# Reshaping a minibinder for an N-acetyltransferase

Our target was the [ribosomal protein bS18]-alanine N-acetyltransferase from Streptosporangiales: MTEGDLPAIMAIERATFPYDAWSEGMMRGELAEQPRTRHYVVALVDEVIVGYAGMAAAADQADVQTIAVLQAHQGTGVGGAMLAELLREARRRCAREIFLEVRDDNPRARGVYEHFGFEEIGIRRRYYDDGTDAIMMRKKLDG

We started from this 64-residue minibinder: MRIISVVDKENKIISLYVYMTKKEAEENMEEIKEIALETVEEVKELLGDYDYNVTIDFFLRGKA

A model of the two together, with the target as the first chain:
Amino acid sequence: MTEGDLPAIMAIERATFPYDAWSEGMMRGELAEQPRTRHYVVALVDEVIVGYAGMAAAADQADVQTIAVLQAHQGTGVGGAMLAELLREARRRCAREIFLEVRDDNPRARGVYEHFGFEEIGIRRRYYDDGTDAIMMRKKLDG
Amino acid sequence: MRIISVVDKENKIISLYVYMTKKEAEENMEEIKEIALETVEEVKELLGDYDYNVTIDFFLRGKA
């Protein structure tokens, strides 16, 4: 992901996260921390950006920050391909485990993360701006 | 806001990881930076040794 991608990324962000969208300034902040503590990628179909994902790395841990796919391209393997790339990068950075938060009311996303070997480890109450809880999930990478 | 400190006594490094909500980053970023600097000084005081190298990293909480 580069700064030139931001117009397309921000359109997807606002469409995907009606309550929890990051501002353009926040997204620029994520890009500014690459490659040291962030890794952000885009998914292209016919040279059009249809999704993006990003991770953060701190100490020997990583976090899946966000994964977003345009509705028309959901269920086609795009999200999984980006998640696989984030897991590859987390391993390259020698992270021992990777975490994420996912909405309690999004069982499809939770199912995708479970398929990739993430396990539920807790709940963060009223995590999202609309008051929805987050399910905390973790995948061990060493071992 | 959540703050995690990791101390490497062998190499004398304090790493501070600051996790912010979207709202905190929008409204309180300067205050958050001040709190982080104060926290580092408190950690040095608890260690009894001010000769540590410091890194501070700021993260938005995830929304995967």
């Amino acid at each position: 992901m580069t700064e030139g991608d931001l117009p397309a990324i921000m359109a997807i962000e606002r469409a995907t996260f009606p309550y929890d969208a990051w501002s353009e300034g926040m997204m620029r902040g994520e890009l500014a921390e690459q490659p040291r503590t962030r890794h952000y990628v885009v998914a292209l179909v016919d040279e059009v950006i249809v999704g993006y994902a990003g991770m953060a790395a701190a100490a020997d841990q990583a976090d899946v920050q966000t994964i977003a796919v345009l509705q028309a391209h959901q269920g086609t393997g795009v999200g999984g391909a980006m998640l696989a790339e984030l897991l590859r990068e987390a391993r390259r950075r020698c992270a021992r485990e990777i975490f994420l938060e996912v909405r309690d009311d999004n069982p499809r996303a939770r199912g995708v993360y479970e398929h990739f070997g993430f396990e539920e480890i807790g709940i963060r109450r009223r995590y999202y701006d609309d008051g929805t809880d987050a399910i905390m999930m973790r995948k061990k990478l060493d071992g | 806001m959540r703050i995690i400190s990791v101390v490497d006594k062998e190499n004398k490094i304090i790493s501070l990881y600051v996790y912010m909500t979207k709202k905190e980053a929008e409204e309180n970023m300067e205050e958050i930076k001040e709190i982080a600097l104060e926290t580092v000084e408190e950690v040095k005081e608890l260690l009894g040794d001010y000769d540590y190298n410091v890194t501070i990293d700021f993260f938005l909480r995830g929304k995967a």

Let's look at the site. The binder's third strand ran past target Arg36, Arg38 and Ala56, and its C-terminal loop reached in among target Glu13, Trp22, Gln65, Glu101 and Tyr127. Its first helix met target Trp22 and Met26, and its second strand lay against target Ala58 and Ala59.

All structures and effects on binding here were computed from a predicted interface, and none was measured. In each round, a script made one substitution in the running best.

## Round 1: Leu37Ala

Binder Leu37, in the first helix, had no lasting contact with the target. Leu37Ala was worth a look, because it severely impaired predicted binding. The variant could not be placed reliably on the target. Direct contacts don't explain that, though the leucine may have supported the binder's own fold.

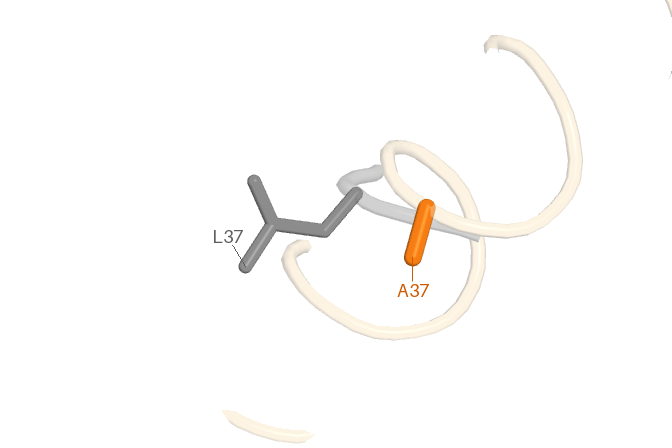
Leu37Ala laid onto the earlier pose, with the old side chain gray and the new one orange; target residues, blue in other close-ups, are too distant to appear. In every panel, a dashed line is a polar contact in that particular model; some don't hold up in repeat predictions, and the text doesn't count them.

## Round 2: Lys63Arg

Binder Lys63, in the terminal loop, formed a salt bridge with target Glu13, rested against Phe17, Asp20 and Trp22, and hydrogen-bonded to Gln65 and Thr66. With Lys63Arg engineered in, the target was predicted to find the binder a looser partner. Arginine kept those contacts and added target Tyr128, but binder Ala64 lost its backbone bond to target Gln65. The bulkier group perhaps nudged the tail out of position.

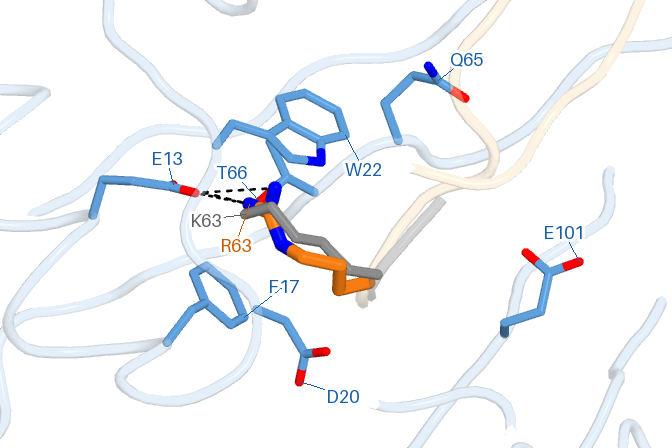
Lys63Arg among target Glu13, Phe17, Asp20 and Trp22.

## Round 3: Arg61His

Binder Arg61, in the same loop, leaned on target Tyr127. The status of Arg61His: computed affinity diminished versus the running best. Histidine touched target Arg124 as well as Tyr127, yet binder Ala64 again lost its bond to target Gln65. Local gains may have been outweighed by shifts elsewhere.

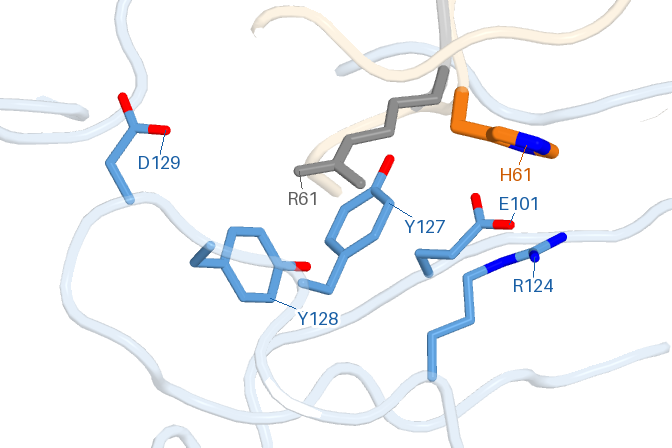
Arg61His beside target Arg124, Tyr127 and Asp129.

## Round 4: Ala64Ile

Ala64, at the binder's very end, touched target Val64 and bonded through its backbone to Gln65, Glu101 and Tyr113. The Ala64Ile variant was predicted to lose affinity. No dependable bound arrangement emerged, suggesting that a branched side chain crowded this pocket.

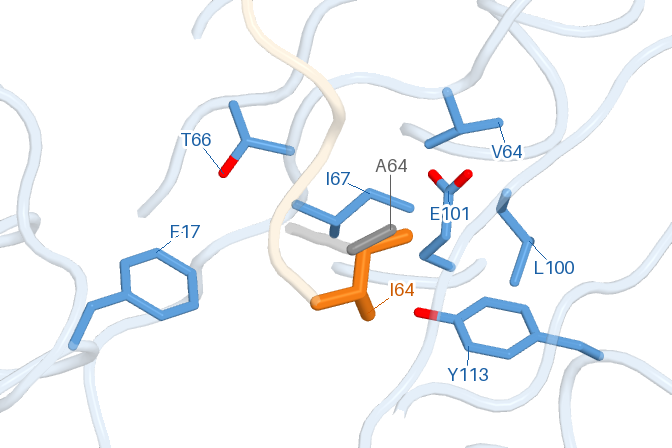
Ala64Ile among target Val64, Leu100, Glu101 and Tyr113.

## Round 5: Lys63Thr

Lys63Thr replaced the binder lysine that reached target Glu13 with a short, polar residue. Its modelled effect on binding, judged against the running best, was a large reduction. The binder's placement became uncertain, probably because threonine had neither the length nor the charge for that salt bridge.

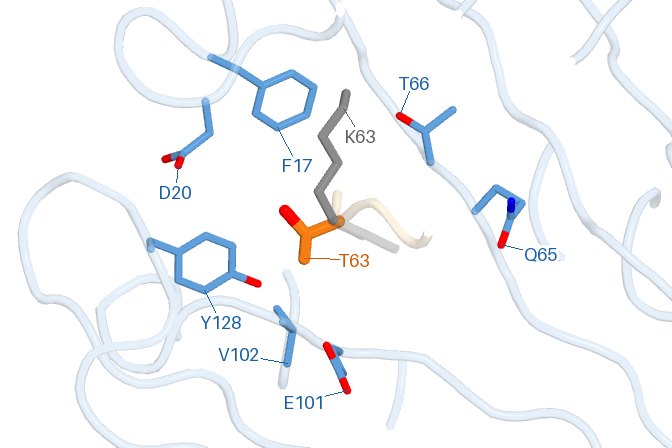
Lys63Thr near target Phe17, Asp20, Gln65 and Thr66.

## Round 6: Lys63Gly

Another change was made to the binder: Lys63Gly, removing the side chain that lay along target Phe17, Asp20 and Trp22. The predicted outcome was a steep decline, with no well-defined complex. Glycine offered no charge or side-chain packing, and likely made the tail floppier too.

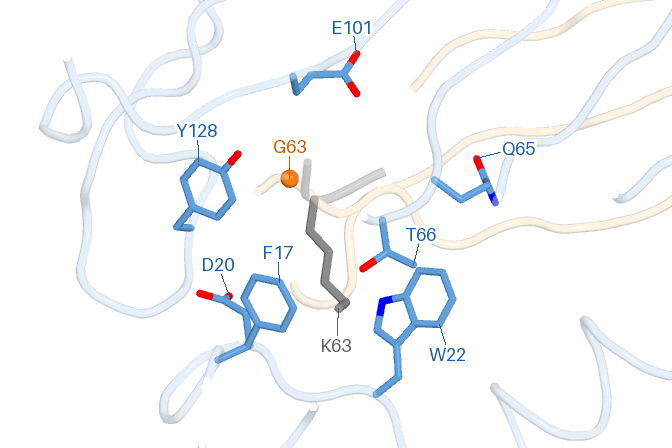
Lys63Gly with target Phe17, Asp20, Trp22 and Thr66.

## Round 7: Tyr17Leu

Binder Tyr17, on the second strand, sat against target Ala58 and Ala59. Tyr17Leu deserved attention, because it greatly improved predicted binding, and it became the running best.

Leucine touched target Ala58 and Gln61, and its neighbours joined in. Binder Arg2 formed a salt bridge with target Glu101, binder Val6 met target Ala59, and binder Tyr19 hydrogen-bonded to target Asp63. Binder Asp57 also no longer sat near the like charge of target Glu33. Plausibly, the smaller side chain let the whole sheet settle against the target.

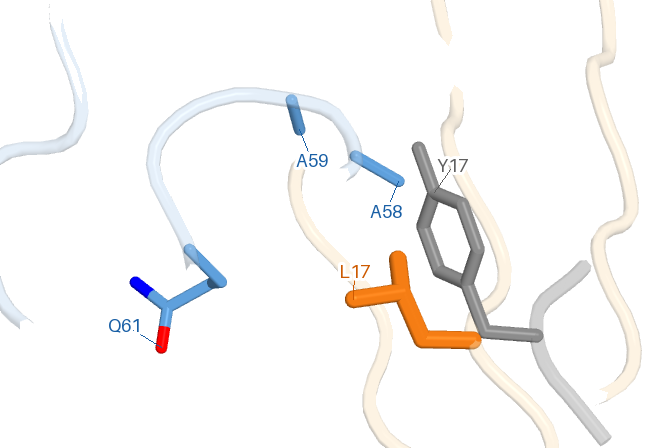
Tyr17Leu facing target Ala58, Ala59 and Gln61.

## Round 8: Leu60Gln

Binder Leu60, on the third strand, nestled against target Trp22 and Met26, its backbone bonded to Gln65. Given Leu60Gln, the target was expected to find the binder a far looser partner. The variant found no convincing seat, presumably because a polar amide was poorly suited to those greasy side chains.

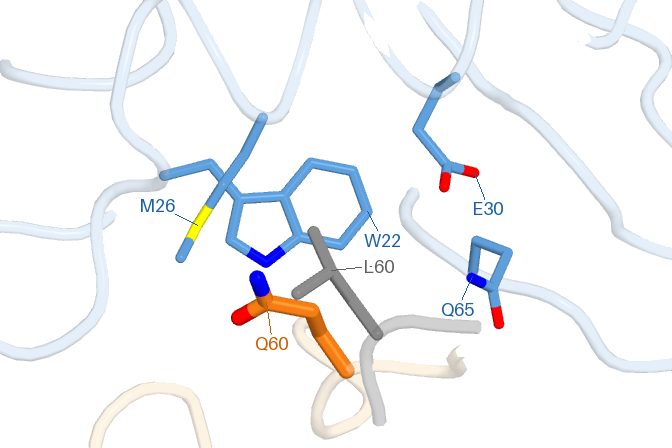
Leu60Gln beside target Trp22, Met26, Glu30 and Gln65.

## Round 9: Ile4Lys

Binder Ile4, on the first strand, made no consistent contact with the target. The verdict on Ile4Lys: predicted affinity improved, and we carried it forward alongside Tyr17Leu.

Lysine lay against target Gln61 and hydrogen-bonded to it, and binder Val6 now reached that glutamine too. A long side chain with a polar tip seemed to suit the amide. Binder Ala64 gained packing with target Tyr113 but lost its bond to target Gln65, so that bond alone was unlikely to explain rounds 2 and 3.

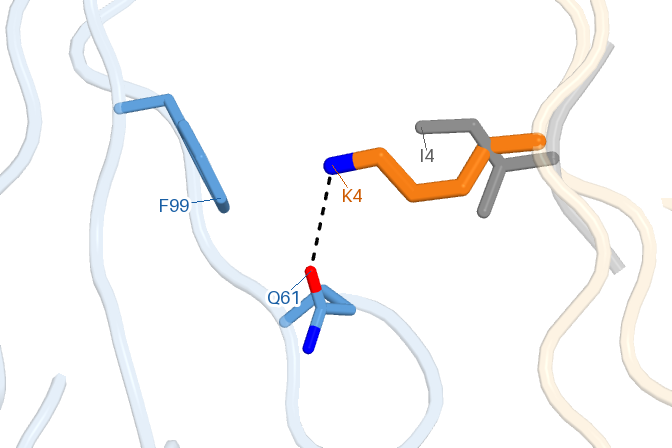
Ile4Lys with target Gln61 and Phe99.

## Round 10: Lys63Val

Binder Lys63 still paired with target Glu13, and now also bonded to the backbone of target Asp20. The Lys63Val variant lost a great deal of computed affinity, and its position on the target was unresolved. Hydrophobicity alone apparently could not replace a long chain ending in a positive charge.

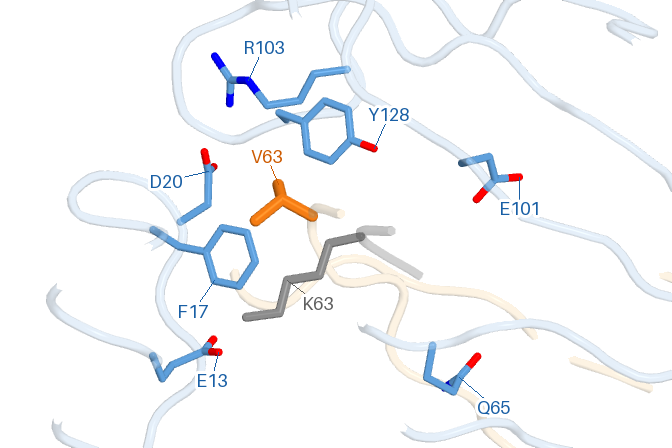
Lys63Val near target Glu13, Phe17, Asp20 and Gln65.

## Round 11: Leu60Phe

Leu60Phe put a ring where the binder's leucine met target Trp22 and Met26. The predicted effect on binding was a reduction. Phenylalanine kept both contacts and added target Glu30, but binder Lys22 lost its packing with target Asp20 and Trp22 and its salt bridge to Asp129. The ring may have displaced that lysine from their shared patch.

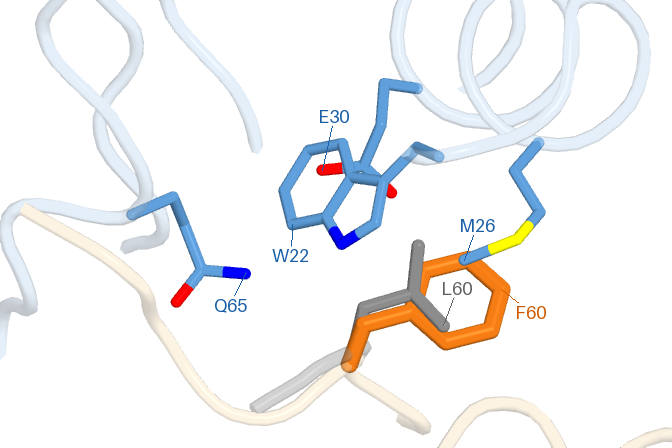
Leu60Phe against target Trp22, Met26 and Glu30.

## Round 12: Gly62Glu

The change here was Gly62Glu, at a binder loop residue whose backbone bonded to target Tyr127. The outcome was a sharp decline in modelled binding, and no trustworthy placement. The loop probably needed glycine's small size or flexibility, and an acid near target Asp20 may have added repulsion.

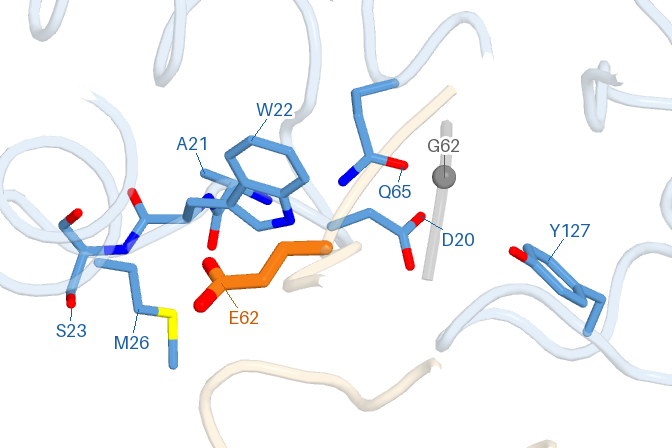
Gly62Glu laid onto the earlier pose, with target Asp20, Trp22, Gln65 and Tyr127.

## Round 13: Ala64Phe

By now, binder Ala64 was tucked against target Val64, Leu100 and Tyr113, with backbone bonds to Glu101 and Tyr113. Ala64Phe merited a look, because it badly impaired predicted binding. The ring reached target Phe17, Gln65 and Thr66 but left Leu100, and the backbone bonds switched to target Arg103 and Tyr128. Together with the isoleucine result, this suggested that only a small residue fitted the original seat.

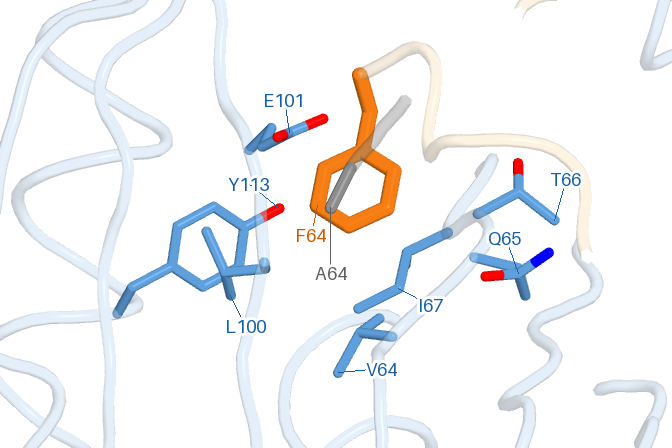
Ala64Phe among target Val64, Thr66, Leu100 and Tyr113.

## Round 14: Lys22Leu

Binder Lys22, in the first helix, bonded to the backbones of target Tyr19 and Ala21, paired with Asp129, and touched Asp20, Trp22 and Met26. With Lys22Leu built in, the binder was predicted to be a much looser partner. Leucine preserved the packing but lost the hydrogen bonds and salt bridge, pointing to the charged amino group as the valuable part.

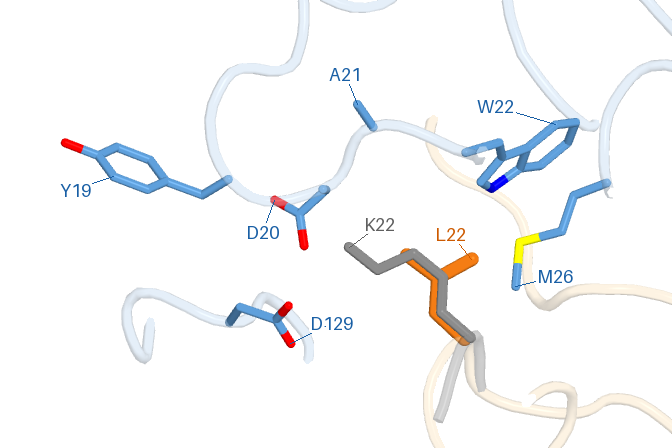
Lys22Leu with target Tyr19, Ala21, Trp22 and Asp129.

## Round 15: Arg61Ile

In the running best, binder Arg61 lay against target Tyr127 and bonded to its backbone. The status of Arg61Ile: predicted affinity diminished. Isoleucine still touched the tyrosine but could not donate that hydrogen bond, which was likely part of the cost.

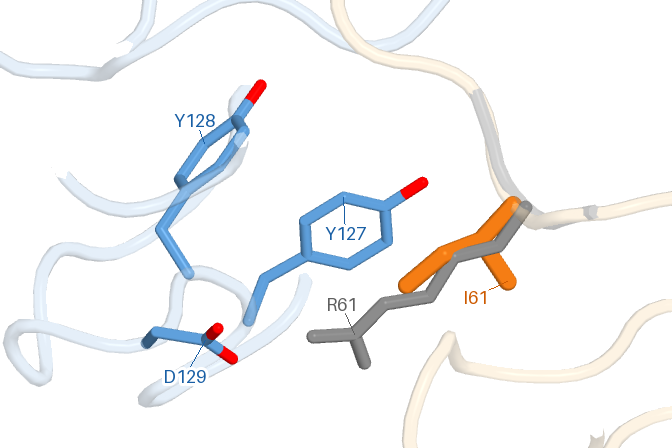
Arg61Ile beside target Tyr127, Tyr128 and Asp129.

## Round 16: Phe59Tyr

Binder Phe59, on the third strand, pressed against target Thr37, Arg38 and Ala56. The Phe59Tyr variant was computed to lose affinity heavily. Tyrosine no longer touched target Thr37, and binder Lys63 lost its bond to the backbone of target Asp20. There may have been no room for the hydroxyl without shifting the strand and tail.

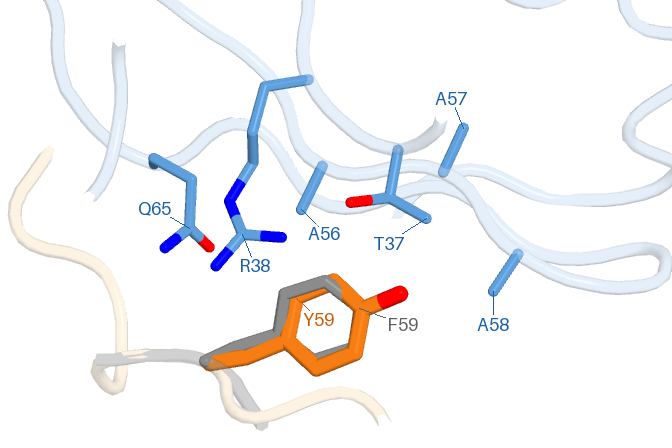
Phe59Tyr against target Thr37, Arg38 and Ala56.

## Round 17: Leu17Tyr

Binder Leu17 touched target Ala58 and Gln61, and Leu17Tyr restored the starting residue, now with binder Lys4 present. The effect on predicted binding was a large reduction. Tyrosine met only target Ala58, while binder Lys4 and Val6 lost packing with target Gln61 and Ala59, respectively. That supported the idea that the ring propped the sheet away.

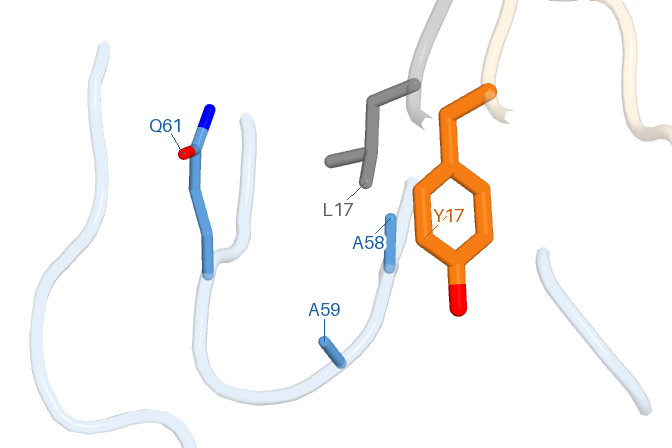
Leu17Tyr facing target Ala58, Ala59 and Gln61.

## Round 18: Arg61Phe

The substitution was Arg61Phe, setting an aromatic ring where the binder's arginine touched and bonded to target Tyr127. The computed outcome for binding was a severe decline. Packing with the tyrosine survived, but the hydrogen bond went, and binder Lys4 and Val6 lost packing with target Gln61. Since histidine and isoleucine also fell short, arginine's combination of reach and charge seemed to matter.

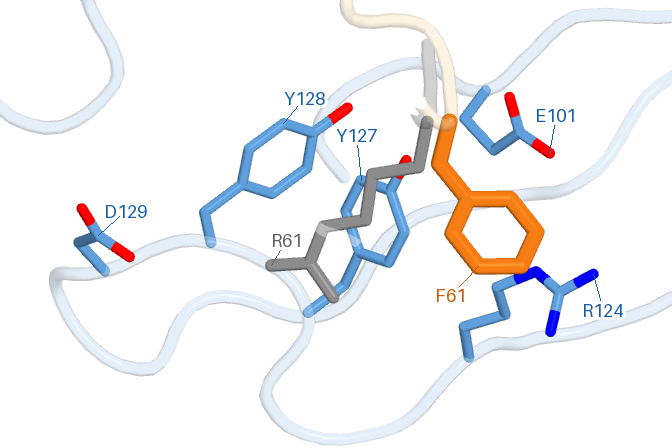
Arg61Phe near target Arg124, Tyr127 and Asp129.

## Round 19: Val6Ala

Binder Val6, on the first strand, rested on target Ala59 and Gln61. Val6Ala was worth examining, because it impaired predicted binding. Alanine only grazed target Ala59, and binder Lys4 lost packing with target Gln61. Valine's extra methyl groups probably filled a useful space.

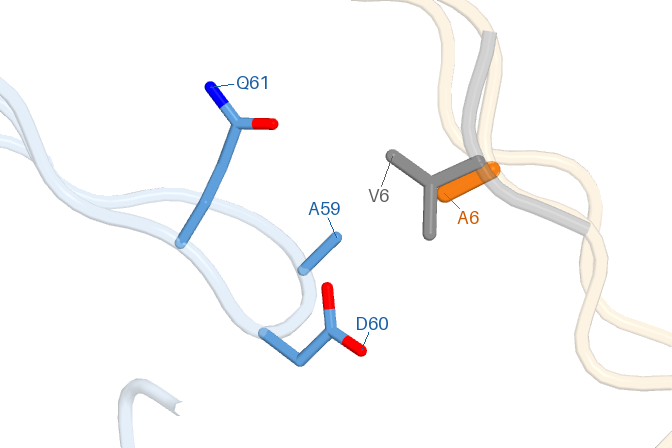
Val6Ala beside target Ala59, Asp60 and Gln61.

## What this target wants from a binder

The overall best design carried Ile4Lys/Tyr17Leu and was predicted to bind far better than the start, with a confidently modelled interface: MRIKSVVDKENKIISLLVYMTKKEAEENMEEIKEIALETVEEVKELLGDYDYNVTIDFFLRGKA

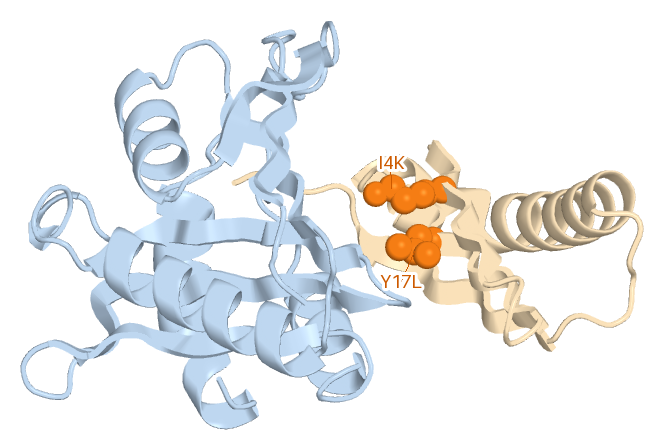
The final complex, with the target pale blue, the binder pale orange and the Ile4Lys/Tyr17Leu side chains as orange spheres.

So what should we take away? The gains came on the binder sheet facing target Ala58, Ala59 and Gln61. There, the predictions favored leucine over bulky tyrosine at 17, a hydrogen-bonding lysine at 4, and valine over alanine at 6.

Along the binder's third strand and tail, they favored what was already there: phenylalanine at 59, leucine at 60 against target Trp22 and Met26, arginine at 61 beside target Tyr127, glycine at 62 and a small alanine at 64. They also favored lysines at binder positions 22 and 63, reaching target Asp129 and Glu13, respectively, along with nearby backbone.

The predictions argued against stripping those charges, enlarging the tail's small residues, adding polarity at binder positions 59 or 60, or trimming binder Leu37 just because it lay outside the interface. Above all, they favored side chains that fitted without disturbing their neighbours over larger ones that merely touched more of the target.